# Fitting a minibinder to the charged and greasy surfaces of NsrR

This site on NsrR, an HTH-type transcriptional regulator from Alicyclobacillus, sets a cluster of arginines beside a hydrophobic patch and a stretch of exposed backbone. A binder covering it must compensate polar groups for the water they lose while fitting the nonpolar surface next door. All structures and binding outcomes described here are computed predictions, not measurements.

Target sequence: MNLTLFTDYALRVLIYTANQPAGKLVQVDEIARVYGISRNHLTKAVHRLGQVGYLETVRGRGGGMRLAMPPNDIRIGDVVRDGRRLRRSGVLCER

Starting binder, 79 residues: SEEEEEEEDMKEVLQFLANFLEENIKKAKSKRKRRQLRRLERKFLNKMYRVLRKGNPSLMKVMKVHSEAAPEVAKVFNQ

In silico complex, binder last:
């Protein structure tokens, strides 16, 4: 995945998911179709957002994702800084 | 420093909104529609800047600006 686009994809995932009705599980394919972007890149962004605690993911048929916390509790700077730290580490790009 | 981190945060969020709007400007086939979209781009980047300059806003505030922009962009393509 292009690390300069990671924050863009993460913000798209969060905004799309936050705009859905409460309790609705959102599919990665749905987001990829809506934005016309790579499913593989979105999957990496979704995985990271789950790791840091912004998303809750449910595996299997009928699964998906939803916000793990209210949108008012997600600080935009925390999201952006996580992506910037990932880019600056260099480890994911060279190793 | 925190001030340097907040400035970088702001630049990245503004770039995010700019990328969304530029994708739509690329779709416009007429000079008139591209000019309308460039005016919308400036409008919403300014709105986002005002939200971001006041600190580390919530996702709710950022998505509100983004969600306001999308329908206005759609209206240009439906003219």
């Amino acid at each position: 995945m292009n690390l300069t686009l990671f924050t863009d994809y993460a913000l798209r995932v969060l905004i799309y998911t936050a705009n859905q009705p409460a309790g609705k599980l959102v599919q990665v394919d749905e987001i990829a179709r809506v934005y016309g972007i790579s499913r593989n890149h979105l999957t990496k962004a979704v995985h990271r957002l789950g790791q840091v605690g912004y998303l809750e993911t449910v595996r299997g048929r009928g699964g998906g994702m939803r916000l793990a916390m209210p949108p008012n509790d997600i600080r935009i700077g925390d999201v952006v800084r996580d992506g910037r730290r990932l880019r600056r580490s260099g480890v994911l790009c060279e190793r | 420093s925190e001030e340097e981190e907040e400035e970088e945060d702001m630049k990245e969020v503004l770039q995010f909104l700019a990328n969304f709007l530029e994708e739509n400007i690329k779709k416009a086939k007429s000079k008139r529609k591209r000019r309308q979209l460039r005016r919308l781009e400036r409008k919403f980047l300014n709105k986002m800047y005002r939200v971001l300059r006041k600190g580390n806003p919530s996702l709710m505030k950022v998505m509100k600006v983004h969600s306001e922009a999308a329908p206005e962009v759609a209206k240009v393509f439906n003219q």

The binder's first helix presents acidic side chains to target Arg81, Arg84, Arg87 and Arg88. A binder loop follows the target's backbone around Ile76, and the third helix covers target Leu14, Ile15 and Ala18. Each step mutates the running best, initially the starting design.

## The third helix and the edges of the interface

Step 1 puts arginine in place of binder Ser67, which hydrogen-bonds to target Asn19. The variant is expected to be a weaker binder and is set aside. Arginine also bonds to Asn19, so the contacts do not explain the loss, though restraining a long side chain may carry a cost.

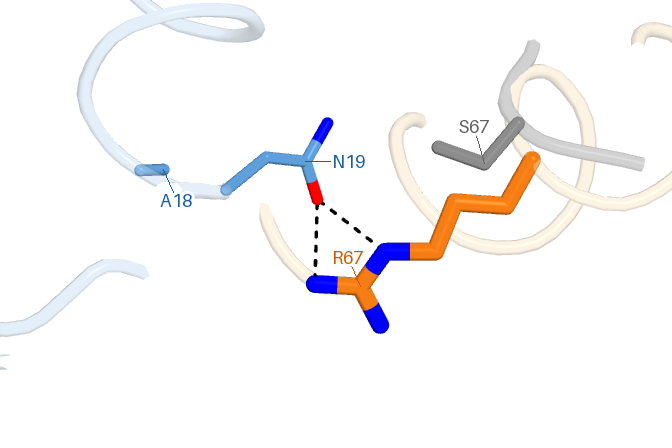
Arginine (orange) in place of binder Ser67 (gray), with target Ala18 and Asn19 in blue. In every panel, a dashed line is a polar contact in that particular model; some don't hold up in repeat predictions, and the text doesn't count them.

Step 2 tries tyrosine in place of binder Leu59, which nestles against target Leu14, Pro71 and Ile74 and shares a backbone hydrogen bond with Ile74. A much weaker binder is expected. No reliable bound arrangement emerges, perhaps because a large ring with a polar tip cannot fit where leucine sits.

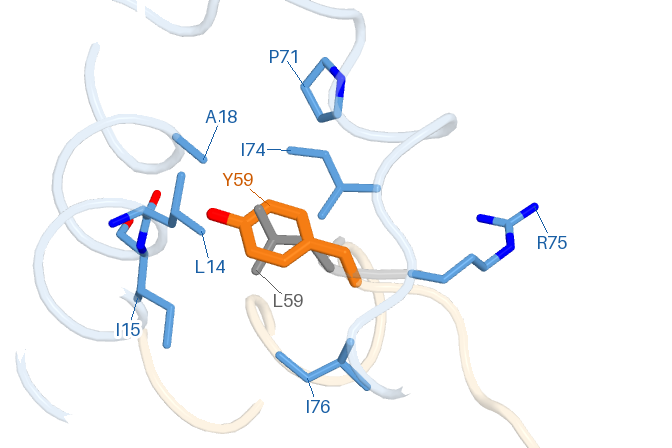
Tyrosine in place of binder Leu59, among target residues including Leu14, Pro71 and Ile74.

Step 3 returns to the partner of target Asn19, with tyrosine in place of binder Ser67. This too is expected to be a weaker binder. The tyrosine finds no lasting partner, and binder His66 loses target Ile15, although the first helix gains some packing. Together with step 1, this suggests that position 67 suits a small side chain.

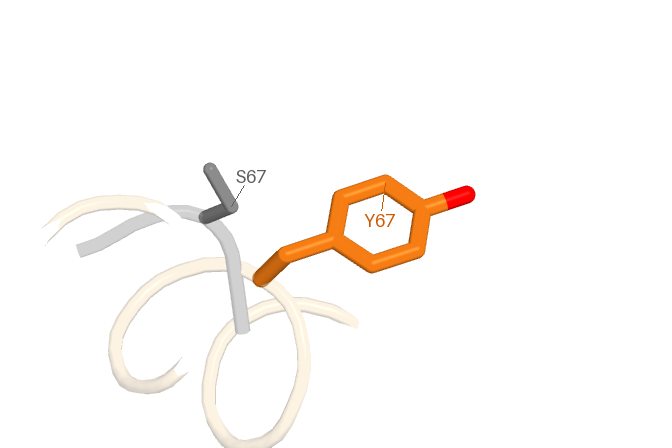
Tyrosine in place of binder Ser67, with the old binder laid onto the new pose.

Step 4 places aspartate at the start of the first helix, in place of binder Glu2, which forms a salt bridge with target Arg81. The prediction is a weaker binder. The bridge disappears, as does the bond from binder Ser67 to target Asn19. Aspartate keeps the charge but is one carbon shorter, so reach probably matters.

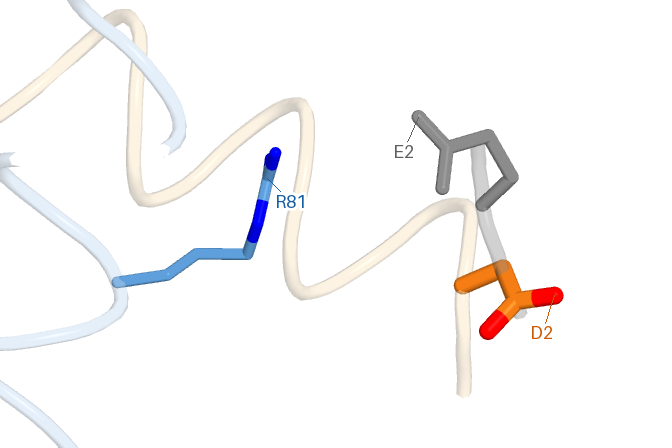
Aspartate in place of binder Glu2, with target Arg81.

Step 5 combines arginine in place of binder Lys27, which has no steady hold on the target, with lysine in place of Met60, which rests on target Pro71 and Asn72. The result is expected to be a comparable binder, and neither mutation is kept. Lys60 retains the packing and adds a backbone hydrogen bond to Pro71. Its hydrocarbon stem plausibly stands in for methionine.

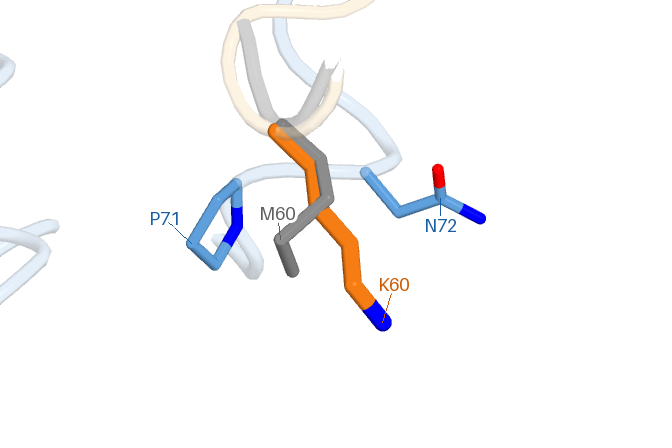
Lysine in place of binder Met60, beside target Pro71 and Asn72.

## The middle of the first helix and the loop

Step 6 pairs methionine in place of binder Phe16 with arginine in place of Ser67. The phenylalanine lies against target Asp8, Leu11, Arg12 and Ile15, while the serine bonds to target Asn19. The pair is expected to give a weaker binder. Met16 holds only Asp8 and Leu11, and Arg67 bonds to Asn19 and the backbone of target Ala18. Because Arg67 is unfavorable alone, the loss cannot be pinned on methionine.

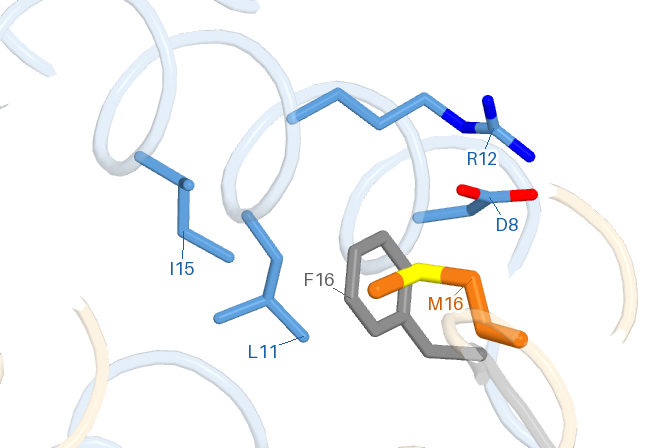
Methionine in place of binder Phe16, with target Asp8, Leu11, Arg12 and Ile15.

Step 7 puts alanine in place of binder Glu12, which touches target Val80 and bridges to Arg84 and Arg87. Expect a weaker binder. Ala12 instead touches target Leu3, as do binder Gln15 and Phe16, but this packing apparently does not repay the lost salt bridges.

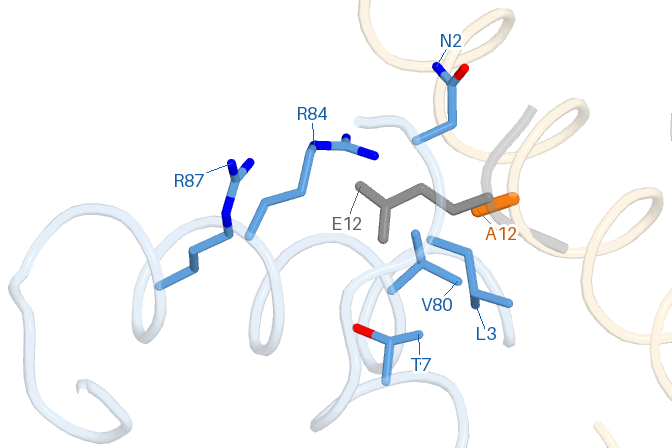
Alanine in place of binder Glu12, with target residues including Leu3, Val80, Arg84 and Arg87.

Step 8 introduces phenylalanine in place of binder Leu21, which makes no steady target contact, and alanine in place of Pro57, whose backbone bonds to that of target Ile76. This design is expected to be a stronger binder and becomes the running best, carrying both mutations forward. Phe21 stays off the target, and Ala57 keeps the backbone bond. Binder Glu5 gains a bridge to target Arg88, binder Val13 meets Ile76, and binder Met60 gains a backbone bond to target Pro71, while binder Asn56 loses its bond to target Gly77. A freer loop or altered packing within the binder could be responsible, but neither mutation is tested alone.

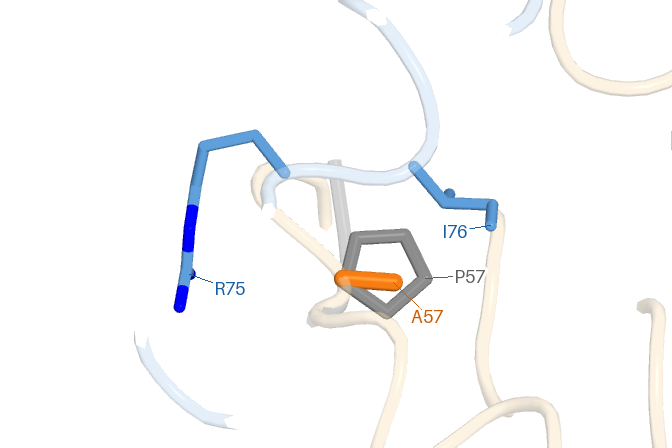
Alanine in place of binder Pro57, alongside target Arg75 and Ile76.

## The arginine cluster and the hydrophobic patch

Step 9 tries tryptophan in place of binder Glu5 and tyrosine in place of Ser67. The glutamate bridges to target Arg84 and Arg88 and bonds to Arg84 through its backbone; the serine now only grazes target Asn19. The variant is expected to be a much weaker binder. Trp5 lies against target Arg81 and Arg84, and Tyr67 against target Ile15 and Asn19, but the bridges from position 5 vanish, along with those from binder Glu2 to Arg81 and binder Glu12 to target Arg87. Aromatic packing seems a poor trade for charge pairing, though both mutations may contribute.

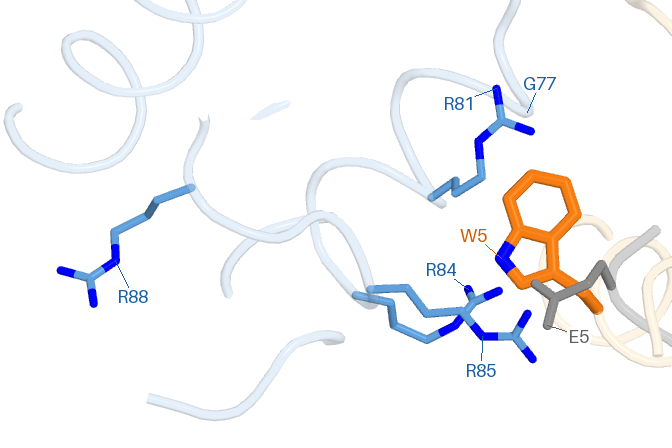
Tryptophan in place of binder Glu5, near target Arg81, Arg84 and Arg88.

Step 10 puts glutamate in place of binder Phe16, still against target Asp8, Leu11, Arg12 and Ile15, and methionine in place of binder Val62, which touches target Ile76. A far weaker binder is expected, with no trustworthy pose to inspect. Burying an acid beside Asp8 and nonpolar side chains is a plausible cause, but Met62 may share the blame.

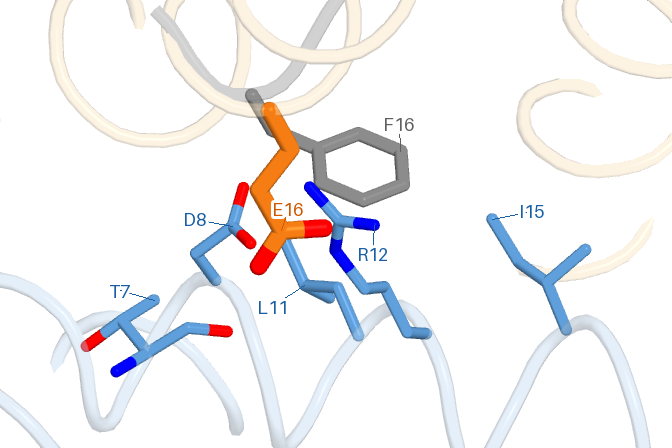
Glutamate in place of binder Phe16, laid onto the earlier pose near target Asp8, Leu11, Arg12 and Ile15.

Step 11 sets arginine in place of both binder Glu5, the partner of target Arg84 and Arg88, and binder Glu6, which brushes target Arg81. The outcome is expected to be a weaker binder. Both new side chains merely skim the target's arginines, and binder Glu12 loses its bridge to target Arg87. Repulsion between like charges is the likely reason.

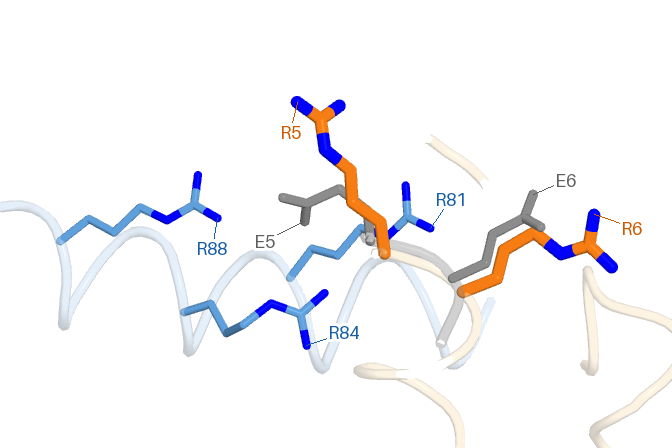
Arginines in place of binder Glu5 and Glu6, with target Arg81, Arg84 and Arg88.

Step 12 tries methionine in place of binder Phe16 by itself, opposite target Asp8, Leu11, Arg12 and Ile15. A stronger binder is expected, and it becomes the running best. Met16 keeps all those partners. Binder Phe20 gains target Tyr35 and binder Leu59 gains target Ile15 and Ala18, though binder Val13 leaves target Ile76. A flexible nonpolar chain may let the surrounding surfaces settle closer. Step 6 makes the same mutation with Arg67 and in an earlier background, so a combined result can conceal a useful change.

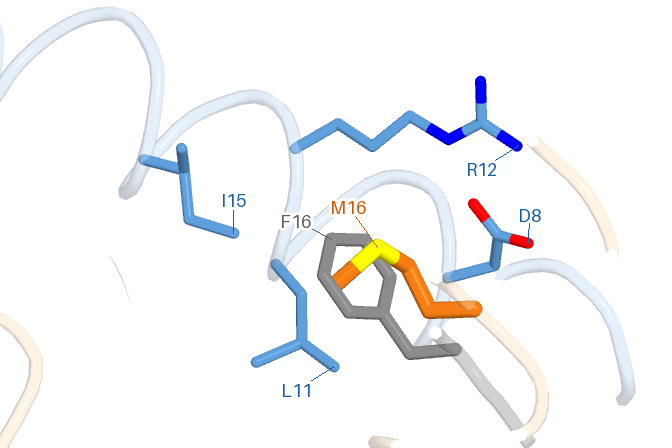
Methionine in place of binder Phe16, facing target Asp8, Leu11, Arg12 and Ile15.

Step 13 puts glutamine in place of binder Asp9, which sits against target Gly77, Val80 and Arg81 and bridges to Arg81 and Arg84. This is expected to be a much weaker binder. Gln9 still touches Gly77 and Val80 but forms no bridges. Binder Glu2 loses Arg81, binder Glu8 loses target Arg88, and binder Glu5 shifts its bridge from Arg84 to Arg81. The aspartate appears to organize the whole charged network.

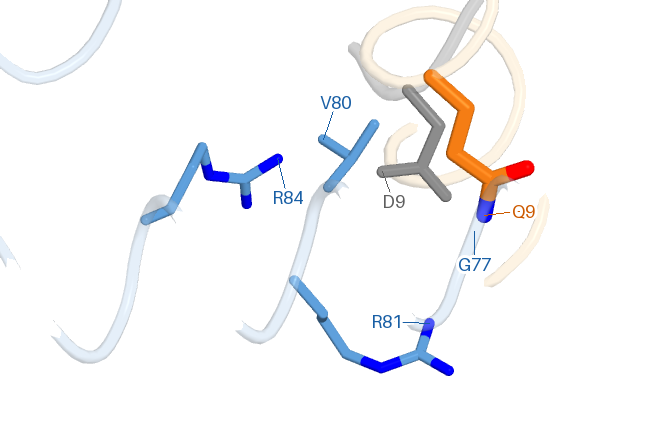
Glutamine in place of binder Asp9, with target Gly77, Val80, Arg81 and Arg84.

## The flanks of the contact helices

Step 14 combines tyrosine in place of binder Gln15, which grazes target Asp8, with alanine in place of binder Phe20, which leans on target Tyr35. The prediction is a far weaker binder. Tyr15 only brushes target Asn2, Ala20 only brushes target Arg12, and binder Glu2 and Glu8 lose their bridges to target Arg81 and Arg88. Losing the aromatic contact may matter, but the mutations cannot be separated.

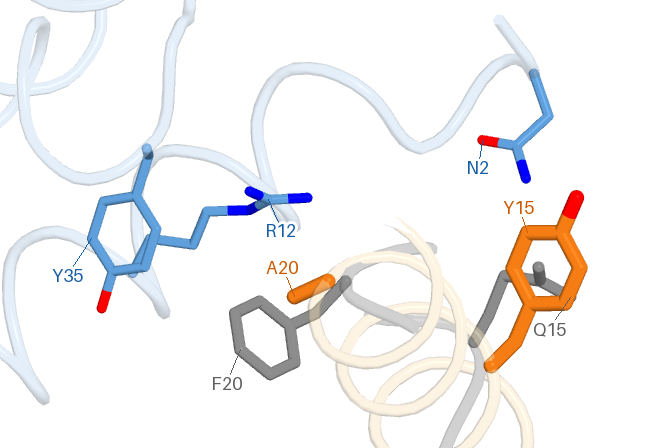
Tyrosine in place of binder Gln15 and alanine in place of Phe20, with target Asn2, Arg12 and Tyr35.

Step 15 brings lysine in place of binder Asn56, whose backbone bonds to target Arg75, and histidine in place of binder Met63, which covers target Ile15 and Asn19. Together they are expected to make a much weaker binder. Lys56 rests against Arg75 without the bond, and His63 touches Ile15 and target Ala18. Either a positive charge beside arginine or a polar ring on the greasy patch could account for it.

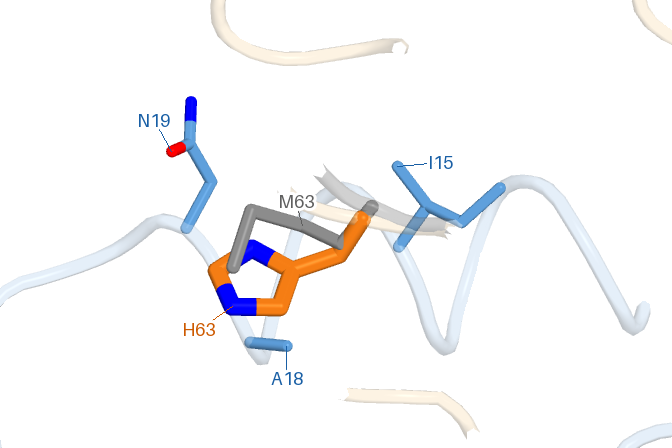
Histidine in place of binder Met63, with target Ile15, Ala18 and Asn19.

Step 16 tries leucine in place of binder Glu5, which now touches target Arg81 and bridges to Arg84. It is expected to be a weaker binder and is not kept. Leu5 meets target Ile76 instead, binder Glu2 loses its bridge, and binder Asp9 loses packing against target Gly77 and Arg81. As steps 9 and 11 also suggest, this position seems to need its negative charge.

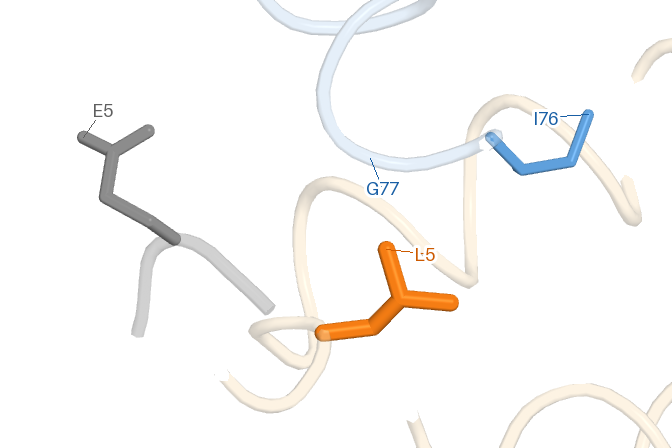
Leucine in place of binder Glu5, with the old binder laid onto the new pose near target Ile76 and Gly77.

## The whole interface

The overall best comes from step 12, with methionine in place of Phe16, phenylalanine in place of Leu21 and alanine in place of Pro57. It is expected to be a much stronger binder than the starting design, and its interface is predicted with confidence.

Final binder: SEEEEEEEDMKEVLQMLANFFEENIKKAKSKRKRRQLRRLERKFLNKMYRVLRKGNASLMKVMKVHSEAAPEVAKVFNQ

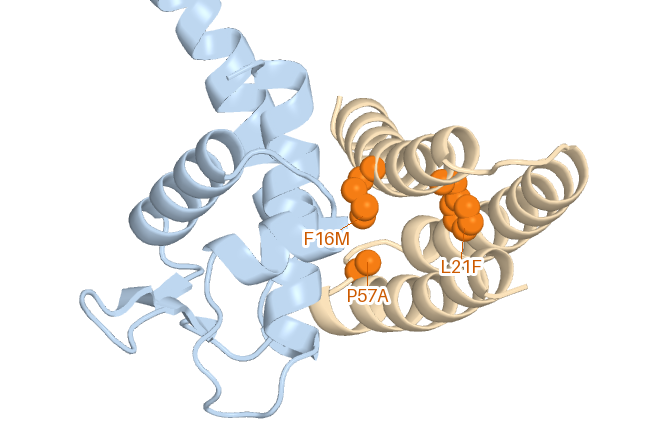
The final complex, with the target pale blue, the binder pale orange and the mutated side chains as orange spheres.

The predictions favor an acidic stripe of binder Glu2, Glu5, Glu8, Asp9 and Glu12 facing the target's arginines, with Asp9 especially sensitive and glutamate's reach preferred at position 2. Against the hydrophobic patch, they favor flexible methionine at binder position 16 and leucine at 59, supported by Phe20, Val62 and Met63, which are mutated only in combinations. The favored loop keeps its backbone bonds to the target, and binder Ala57 and Phe21 earn credit only as a pair. The predictions argue against neutralizing or reversing the acidic stripe, bringing charged or polar groups onto the greasy patch, and adding bulk at binder positions 59 and 67.